The target is an Apea-like HEPN domain-containing protein from Pseudomonadota, possibly a single domain of it.

Target sequence: MSRKRPPEERILVLARDQRRKYGARLTFQVQRPEYIGGLENVTLLIDDGALATIEPGRVLSWEGGQRYHIEVVGFPTASDAEEAGMRTAQSLLLTAVSLNFGLRLNYHSHEPPTVFDRTVSTGVSAWGEGFAFWPQEVVLKELTQTLAVPLRDRRLLLSMELFVAAGLESNDRAKFVMAVSALEPLAAQQELGPDVAAVIDDLARRLAGESAISDDLRNSLRGRLLQLKRESIRQALKRLSAVWLPGDQDAWRDLDRAYALRSELLHEGRPNDLDILLSEETRKVSNLLRRIYQQAFEYKLHSPIAT

Starting minibinder sequence: DELIRVELYKKKGDGWVKLSTYFAMSSKLDILINMIVDALREHGYEDIRIVADPENKTVRIYAS

Backbone model:
């Protein structure tokens, strides 16, 4: 819908370089408007010749959060803009991890950021939110710093997506379950090796010859048998802790405990130990995840990690 | 390295109107200022004055 303001109030934009006309656009949502202040209508230099502009989106009353649009511009090709969009997504996630607030990227994880040809500037609206937990300057500095972090493996990005989205959940159970679930993209279950695979294949051949078992049950058992070629989730968590939490002798046990507790909640509806405080357990696993991200991205988080 | 605010002002009548706010780390401040100046000249602004306010980590650019 067109605005009433005269065109002369449009922001004078930087020169529209025809050789650097591509950009990418993302949308994100933060937990509560008061957690981040003053992000709207700002432009940040992110690279030599590249700019990021953040503007407010529509407030969705049924969601209760503040939506933002971020556009990165100044790229010579659509491919460069697409990569810059992916790095911007990583930067937003890592900033939310670093400053410890909830965030959601509002796009499907399989879709690249929208790429566009930016030869015409558009006006922006300024929206006033009251007070903020994080001042604009802190958030913008952190975004600038995280934008310099090289793009990492997509499993790390998915893990961070789940982690920061946990901050948006309304109850302690949902927060805990989602925070622990952020470990799953990181805990890739590896093959146990050819010797184990050979034993399992032999057992599967013997099972295939078992006439006393119905075809349906035989197929089900075969599927379960073939899964034994790969390490357990517990083994994967132990390897994860050795890679990204070196020197922490308790790390894999703490991760294993968190995962066991998540299983209890999903199957029993409550912890077996009635003295457990889910908010405290969420804090513990969140601290482990933030340490993992700090190590994996080689980036010192702004907010301290509690011990 | 600090985050520096760069404010761009356009002359309107006898006063100034803020057009935009930009940010850059201090190590890249010159790059941002040059981009803004180049854009201003492309849009026909001929009188460009740059004023530092280090106490507020701010640079103000006045174009007319």
């Amino acid at each position: 819908m067109s605005r009433k303001r005269p065109p002369e109030e449009r922001i004078l934009v930087l020169a529209r370089d025809q050789r650097r006309k591509y950009g990418a656009r993302l949308t994100f949502q933060v937990q509560r408007p008061e957690y981040i202040g003053g992000l709207e209508n700002v432009t940040l230099l992110i690279d030599d010749g590249a700019l990021a502009t953040i503007e407010p989106g529509r407030v969705l009353s049924w969601e209760g959060g503040q939506r933002y649009h971020i556009e990165v511009v100044g790229f010579p090709t659509a491919s460069d803009a697409e990569e810059a969009g992916m790095r911007t997504a990583q930067s937003l996630l890592l900033t939310a991890v670093s400053l410890n607030f909830g965030l959601r990227l509002n796009y499907h994880s399989h879709e690249p950021p929208t790429v566009f040809d930016r030869t015409v500037s558009t006006g922006v609206s300024a929206w006033g939110e009251g007070f903020a937990f994080w001042p604009q300057e802190v958030v913008l500095k952190e975004l600038t710093q995280t934008l310099a972090v090289p793009l990492r493996d997509r499993r790390l990005l998915l893990s961070m997506e789940l982690f920061v989205a946990a901050g948006l959940e309304s109850n302690d159970r949902a927060k805990f379950v989602m925070a622990v679930s952020a470990l799953e993209p990181l805990a890739a279950q590896q093959e146990l090796g050819p010797d184990v695979a050979a034993v399992i294949d032999d057992l599967a051949r013997r099972l295939a010859g078992e006439s006393a078992i119905s075809d349906d049950l035989r197929n089900s058992l075969r599927g379960r048998l073939l899964q034994l070629k790969r390490e357990s989730i517990r083994q994967a968590l132990k390897r994860l802790s050795a890679v990204w939490l070196p020197g922490d002798q308790d790390a894999w046990r703490d991760l294993d405990r968190a995962y066991a507790l998540r299983s209890e909640l999903l199957h029993e509806g409550r912890p077996n130990d009635l003295d457990i405080l889910l908010s405290e357990e969420t804090r513990k696993v969140s601290n482990l995840l933030r340490r993992i991200y700090q190590q994996a991205f080689e980036y010192k988080l702004h907010s301290p990690i509690a011990t | 390295d600090e985050l520096i605010r760069v404010e761009l002002y356009k002359k309107k009548g006898d006063g100034w109107v803020k057009l935009s706010t930009y940010f850059a780390m201090s190590s890249k401040l010159d790059i941002l200022i040059n981009m803004i100046v180049d854009a201003l000249r492309e849009h026909g602004y001929e009188d460009i004055r740059i004023v530092a306010d280090p106490e507020n980590k701010t640079v103000r650019i006045y174009a007319s």

All structures and effects described here were predicted by computation, and none was measured experimentally.

## Step 1: Position 8

Changing leucine 8 to phenylalanine left computed binding about level. On the binder's first strand, Leu8 had only grazed target Leu12, and the larger ring found no lasting partner. The starting design remained the baseline.

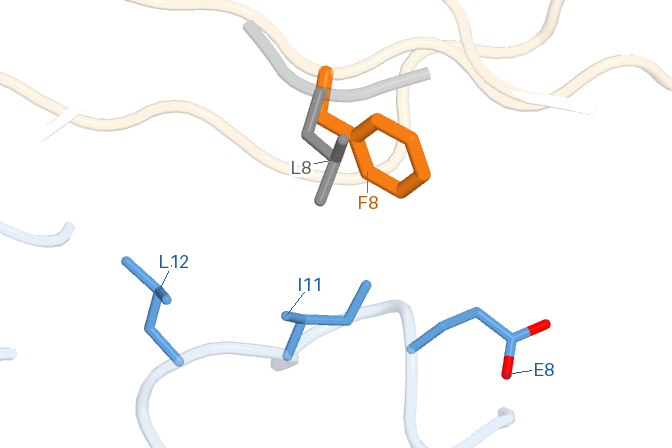
Leucine 8 to phenylalanine near target Ile11 and Leu12, with the old side chain gray, the new one orange and target residues blue. The close-ups each come from a single predicted structure, whose polar contacts are dashed; the text counts only contacts that most of the models share.

## Step 2: Positions 19, 21 and 43

Leucine 19 became isoleucine, threonine 21 became asparagine and histidine 43 became aspartate. Computed binding went up, and this became the baseline.

On the binder's second strand, Ile19 rested against target Glu9 and Arg10, where leucine had only brushed Arg10. Asn21 kept the backbone hydrogen bond to target Thr43. On the helix, Asp43 turned a hydrogen bond with target Arg16 into a salt bridge, pairing opposite charges. Binder Lys28 also gained a bridge to target Asp48, while binder Glu2 lost its own to Lys141. No single change could be credited.

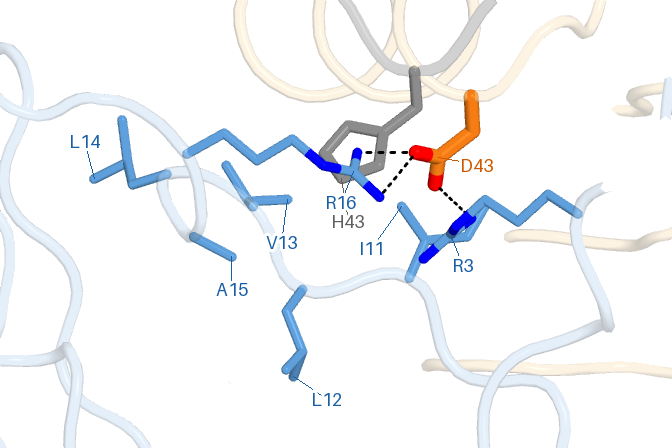
Histidine 43 to aspartate, with target Leu12, Leu14 and Arg16.

## Step 3: Positions 1, 19 and 44

With aspartate 1 changed to glutamine, isoleucine 19 to histidine and glycine 44 to isoleucine, computed binding went down, so the baseline stood.

Binder position 1 still only skimmed target Lys141, and position 44 stayed out of contact. His19 gave up isoleucine's fit against target Glu9 and Arg10, merely grazing Arg10 and Trp127. The bridge from binder Asp43 to Arg16 also vanished, and either loss may have mattered.

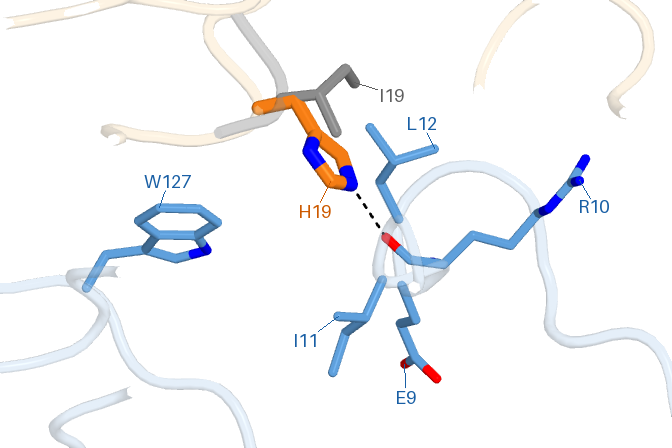
Isoleucine 19 to histidine, with target Glu9, Arg10 and Trp127.

## Step 4: Positions 22 and 43

Changing tyrosine 22 to histidine and aspartate 43 to glutamine lowered computed binding, and neither was kept.

On the binder's second strand, His22 still lay against target Val13 and Thr43 but lacked tyrosine's hydrogen bond to the Ile11 backbone. Neutral Gln43 could not form a salt bridge with target Arg16 and only brushed Leu12. Both changes removed a polar link, so either could have been responsible.

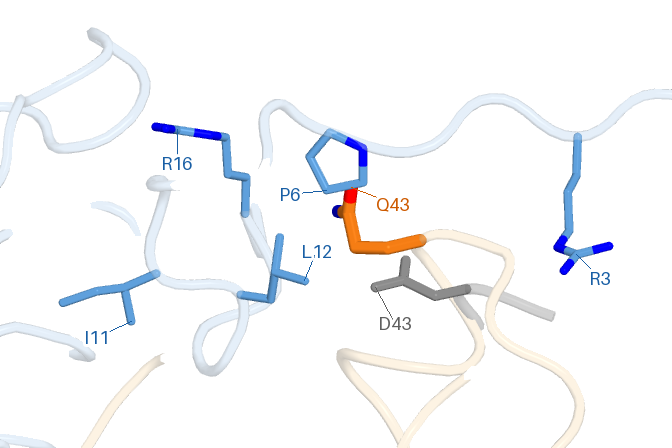
Aspartate 43 to glutamine, with target Leu12 and Arg16.

## Step 5: Positions 20, 25 and 35

Serine 20 was changed to tryptophan, methionine 25 to histidine and methionine 35 to valine. Computed binding went down sharply, and the baseline was retained.

The binder could no longer be placed reliably, so its new contacts were unknown. Previously, its Ser20 had grazed target Arg10, Met25 had lain against Lys141 and Thr144, and helix residue Met35 had covered Val13, Leu14, Leu45, Gly49 and Leu51. Tryptophan's bulk or the loss of either long, flexible methionine might have spoiled the fit.

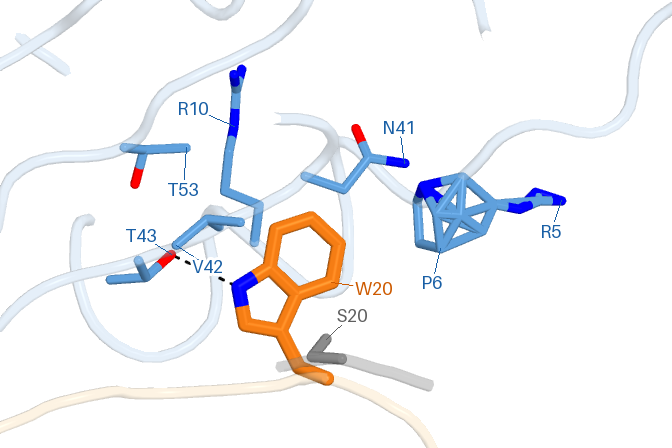
Serine 20 to tryptophan, with target Arg10, Asn41 and Thr43.

## Step 6: Positions 22 and 24

When tyrosine 22 became phenylalanine and alanine 24 became valine, computed binding fell. Both were discarded.

Phe22 sat against target Leu14 and Thr43, but without a hydroxyl it lost the hydrogen bond to the Ile11 backbone. Val24 met target Leu45 as alanine had. The binder's helix lost contacts with Val13, Leu45 and Gly49, and new salt bridges to Asp47 and Arg16 evidently did not compensate.

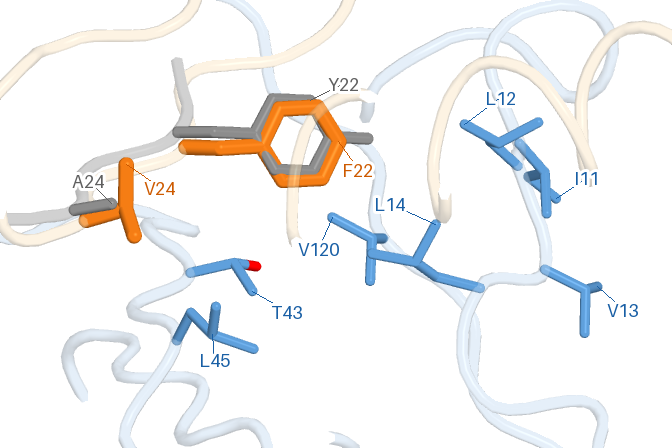
Tyrosine 22 to phenylalanine and alanine 24 to valine, with target Ile11, Leu14, Thr43 and Leu45.

## Step 7: Positions 12 and 35

Changing lysine 12 to isoleucine and methionine 35 to histidine sent computed binding down, leaving the baseline in place.

Binder position 12 had no regular partner in either form. His35 kept target Leu14 and hydrogen-bonded to the Asp48 backbone, but let go of Val13, Leu45, Gly49 and Leu51. A polar ring probably suited this greasy patch less well than methionine, although that change was not tested alone.

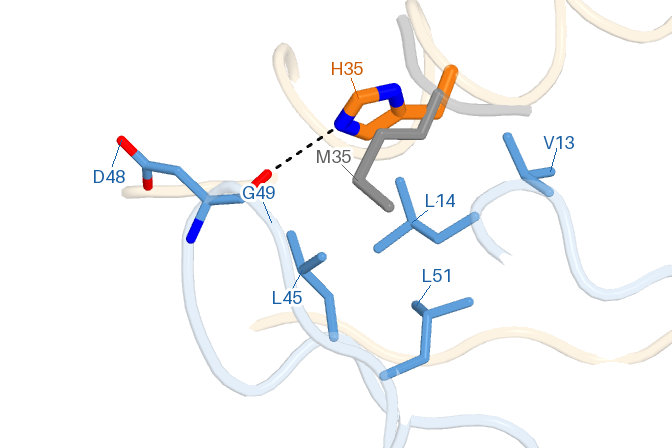
Methionine 35 to histidine, with target Leu14, Leu45, Asp48 and Leu51.

## Step 8: Position 41

Arginine 41 was changed to tyrosine, and computed binding went up, giving a new baseline.

Neither side chain at this helix position made a lasting contact with the target. Elsewhere, binder Leu8, Tyr22 and Phe23 gained contacts with target Leu12, Leu14 and Glu137, respectively, while the helix lost some of its own. The effect was presumably indirect, and the contacts did not clearly explain it.

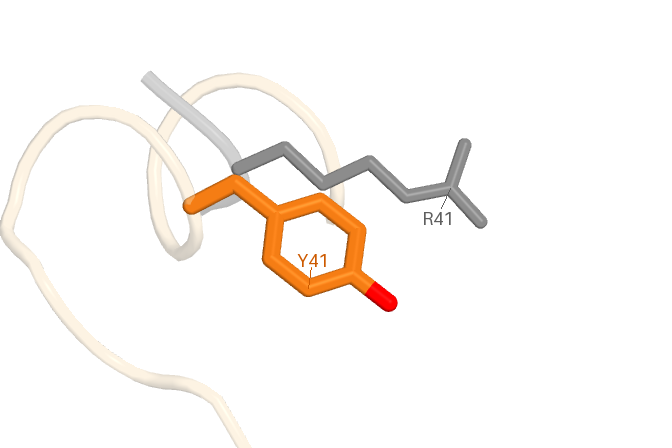
Arginine 41 to tyrosine, with no target residue near enough to draw.

## Step 9: Positions 20, 33 and 46

Serine 20 became glycine, isoleucine 33 became leucine and glutamate 46 became glutamine. Computed binding rose, and all three entered the baseline.

Gly20 only skimmed target Ile11, much as serine had skimmed Arg10 to Leu12, and binder positions 33 and 46 stayed out of contact. However, binder Ile19 gained a backbone hydrogen bond with target Leu12, and binder Glu2 and Lys10 formed salt bridges with Lys141 and Glu9, respectively. Glycine's flexibility may have let the strand settle against that target loop, but its effect was not isolated.

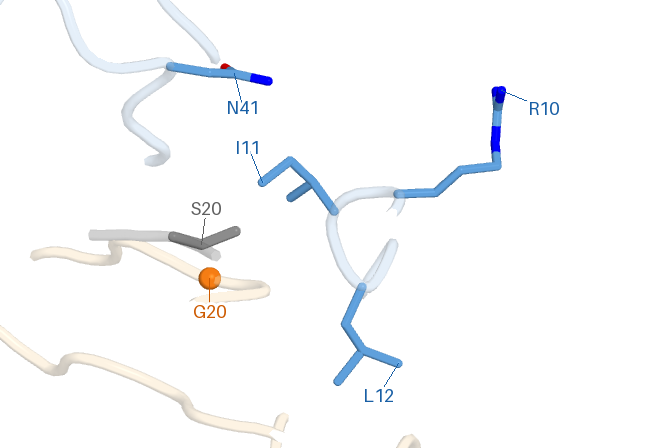
Serine 20 to glycine, with target Arg10, Ile11 and Leu12.

## Step 10: Position 8

Leucine 8 was again changed to phenylalanine. Computed binding went down, and the baseline kept its leucine.

Both side chains rested on target Leu12, but with the ring, binder Ile19 lost its backbone bond to that residue and binder Lys10 lost its bridge to Glu9. Extra bulk that had been harmless in step 1 perhaps displaced the loop now that it lay closer.

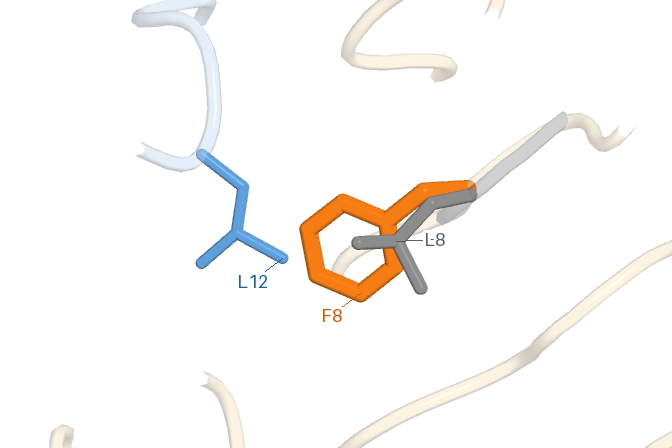
Leucine 8 to phenylalanine, beside target Leu12.

## Step 11: Position 42

Changing glutamate 42 to tryptophan drove computed binding far down, so it was dropped.

From the binder's helix, Glu42 had formed a salt bridge with target Arg16, whereas the uncharged tryptophan found no stable partner. Binder Lys12 and Val17 also lost target Glu9, and the backbone bond between Ile19 and target Leu12 disappeared. The damage thus seemed to spread along the whole loop.

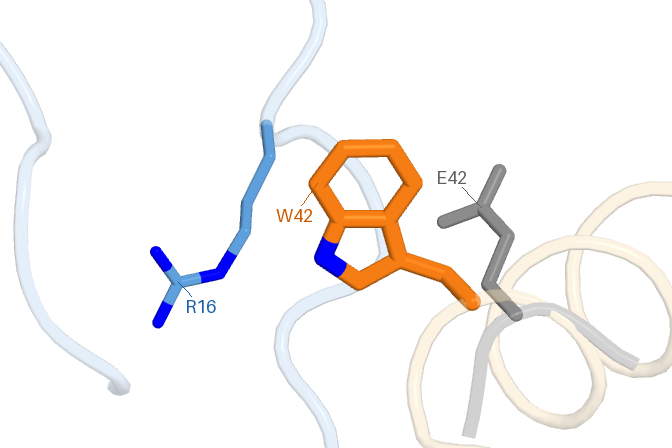
Glutamate 42 to tryptophan, near target Arg16.

## Step 12: Positions 22, 28 and 40

Tyrosine 22 and lysine 28 each became arginine, and leucine 40 became histidine. Computed binding fell steeply, and none was carried forward.

No trustworthy arrangement of the complex emerged. In the baseline, binder Tyr22 had hydrogen-bonded to the target's Leu12 backbone while lying against Leu14 and Thr43, Lys28 had paired with Asp47, and Leu40 had touched Leu12. Arg28 preserved the charge, so placing charged or polar groups beside the target's leucines was the likelier problem.

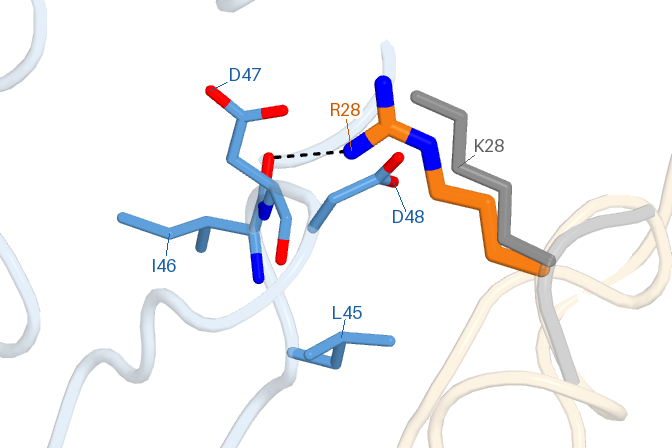
Lysine 28 to arginine, with target Asp47 and Asp48.

## Step 13: Positions 19, 22 and 42

With isoleucine 19 changed to leucine, tyrosine 22 to phenylalanine and glutamate 42 to aspartate, computed binding went down a long way. The baseline stayed.

Binder Asp42 kept the bridge to target Arg16, but Leu19 and Phe22 both lost their hydrogen bonds to the Leu12 backbone. Leu19 instead brushed target Val120 to Thr122, and Phe22 added Val120 to its contacts. Binder Lys10 and Val17 lost Glu9 too, suggesting that these conservative changes together had released the loop.

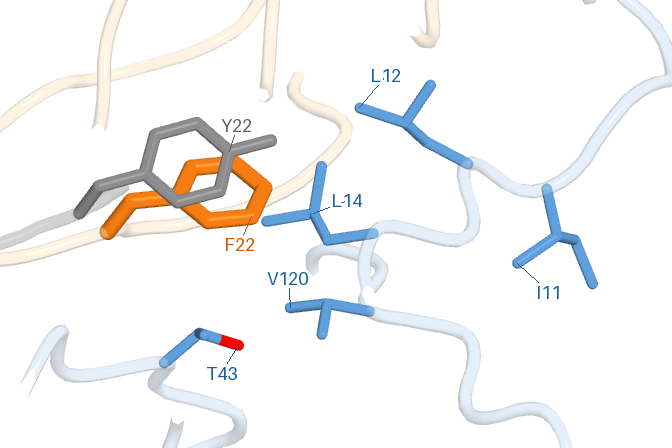
Tyrosine 22 to phenylalanine, with target Leu12, Leu14, Thr43 and Val120.

## Step 14: Positions 8 and 40

Leucine 8 became phenylalanine and leucine 40 became alanine. Computed binding went up, and both were kept.

Phe8 lay against target Leu12 as leucine had, while the small Ala40 on the helix now only grazed it. The Ile19 backbone bond and Lys10 bridge lost in step 10 survived. That step differed only at position 40, so alanine made the difference alongside Phe8, probably by leaving room for the ring. Alanine alone was not tried.

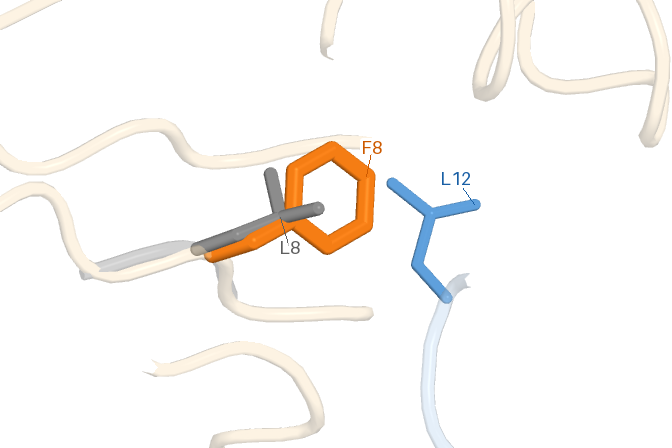
Leucine 8 to phenylalanine, next to target Leu12.

## The design and its target

Step 14 gave the best design, with computed binding far above the start and a confidently predicted interface. It carried the changes from steps 2, 8, 9 and 14.

Final sequence: DELIRVEFYKKKGDGWVKIGNYFAMSSKLDILLNMIVDAAYEDGYQDIRIVADPENKTVRIYAS

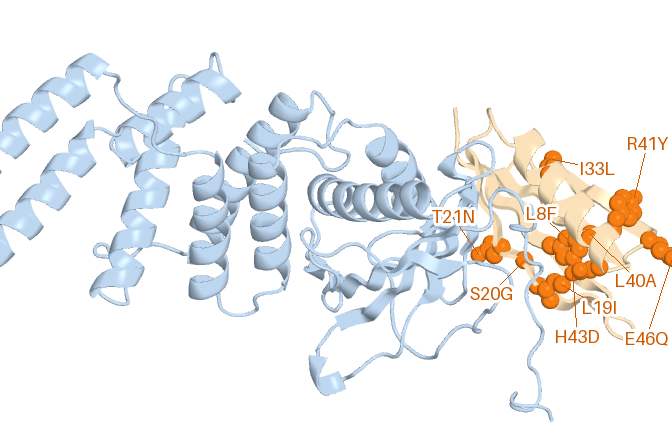
The whole final complex, with the target pale blue, the binder pale orange and side chains that differ from the start as orange spheres.

The predictions favored a binder strand paired through its backbone with target Thr43 and Leu45, and with Leu12 through binder Ile19. Isoleucine at 19, glycine at 20 and tyrosine at 22, whose hydroxyl could reach the loop backbone, accompanied the best results. Nonpolar binder side chains covered the rest: Ala24, Ile31, Met35 and Ile36 over target Leu14, Leu45 and Leu51, and Leu3, Phe23 and Met25 along the helix bearing Leu140 and Lys141.

Around this core, the predictions favored complementary charges: acidic binder residues at 42 and 43 for target Arg16 and at 2 for Lys141, and basic ones at 10 and 12 for Glu9, at 5 for Glu137 and at 28 for Asp47 and Asp48. They disfavored tryptophan at 42 and phenylalanine at 8 alongside leucine at 40. Designs replacing Tyr22 or Met35 also fared worse, though always with other changes present.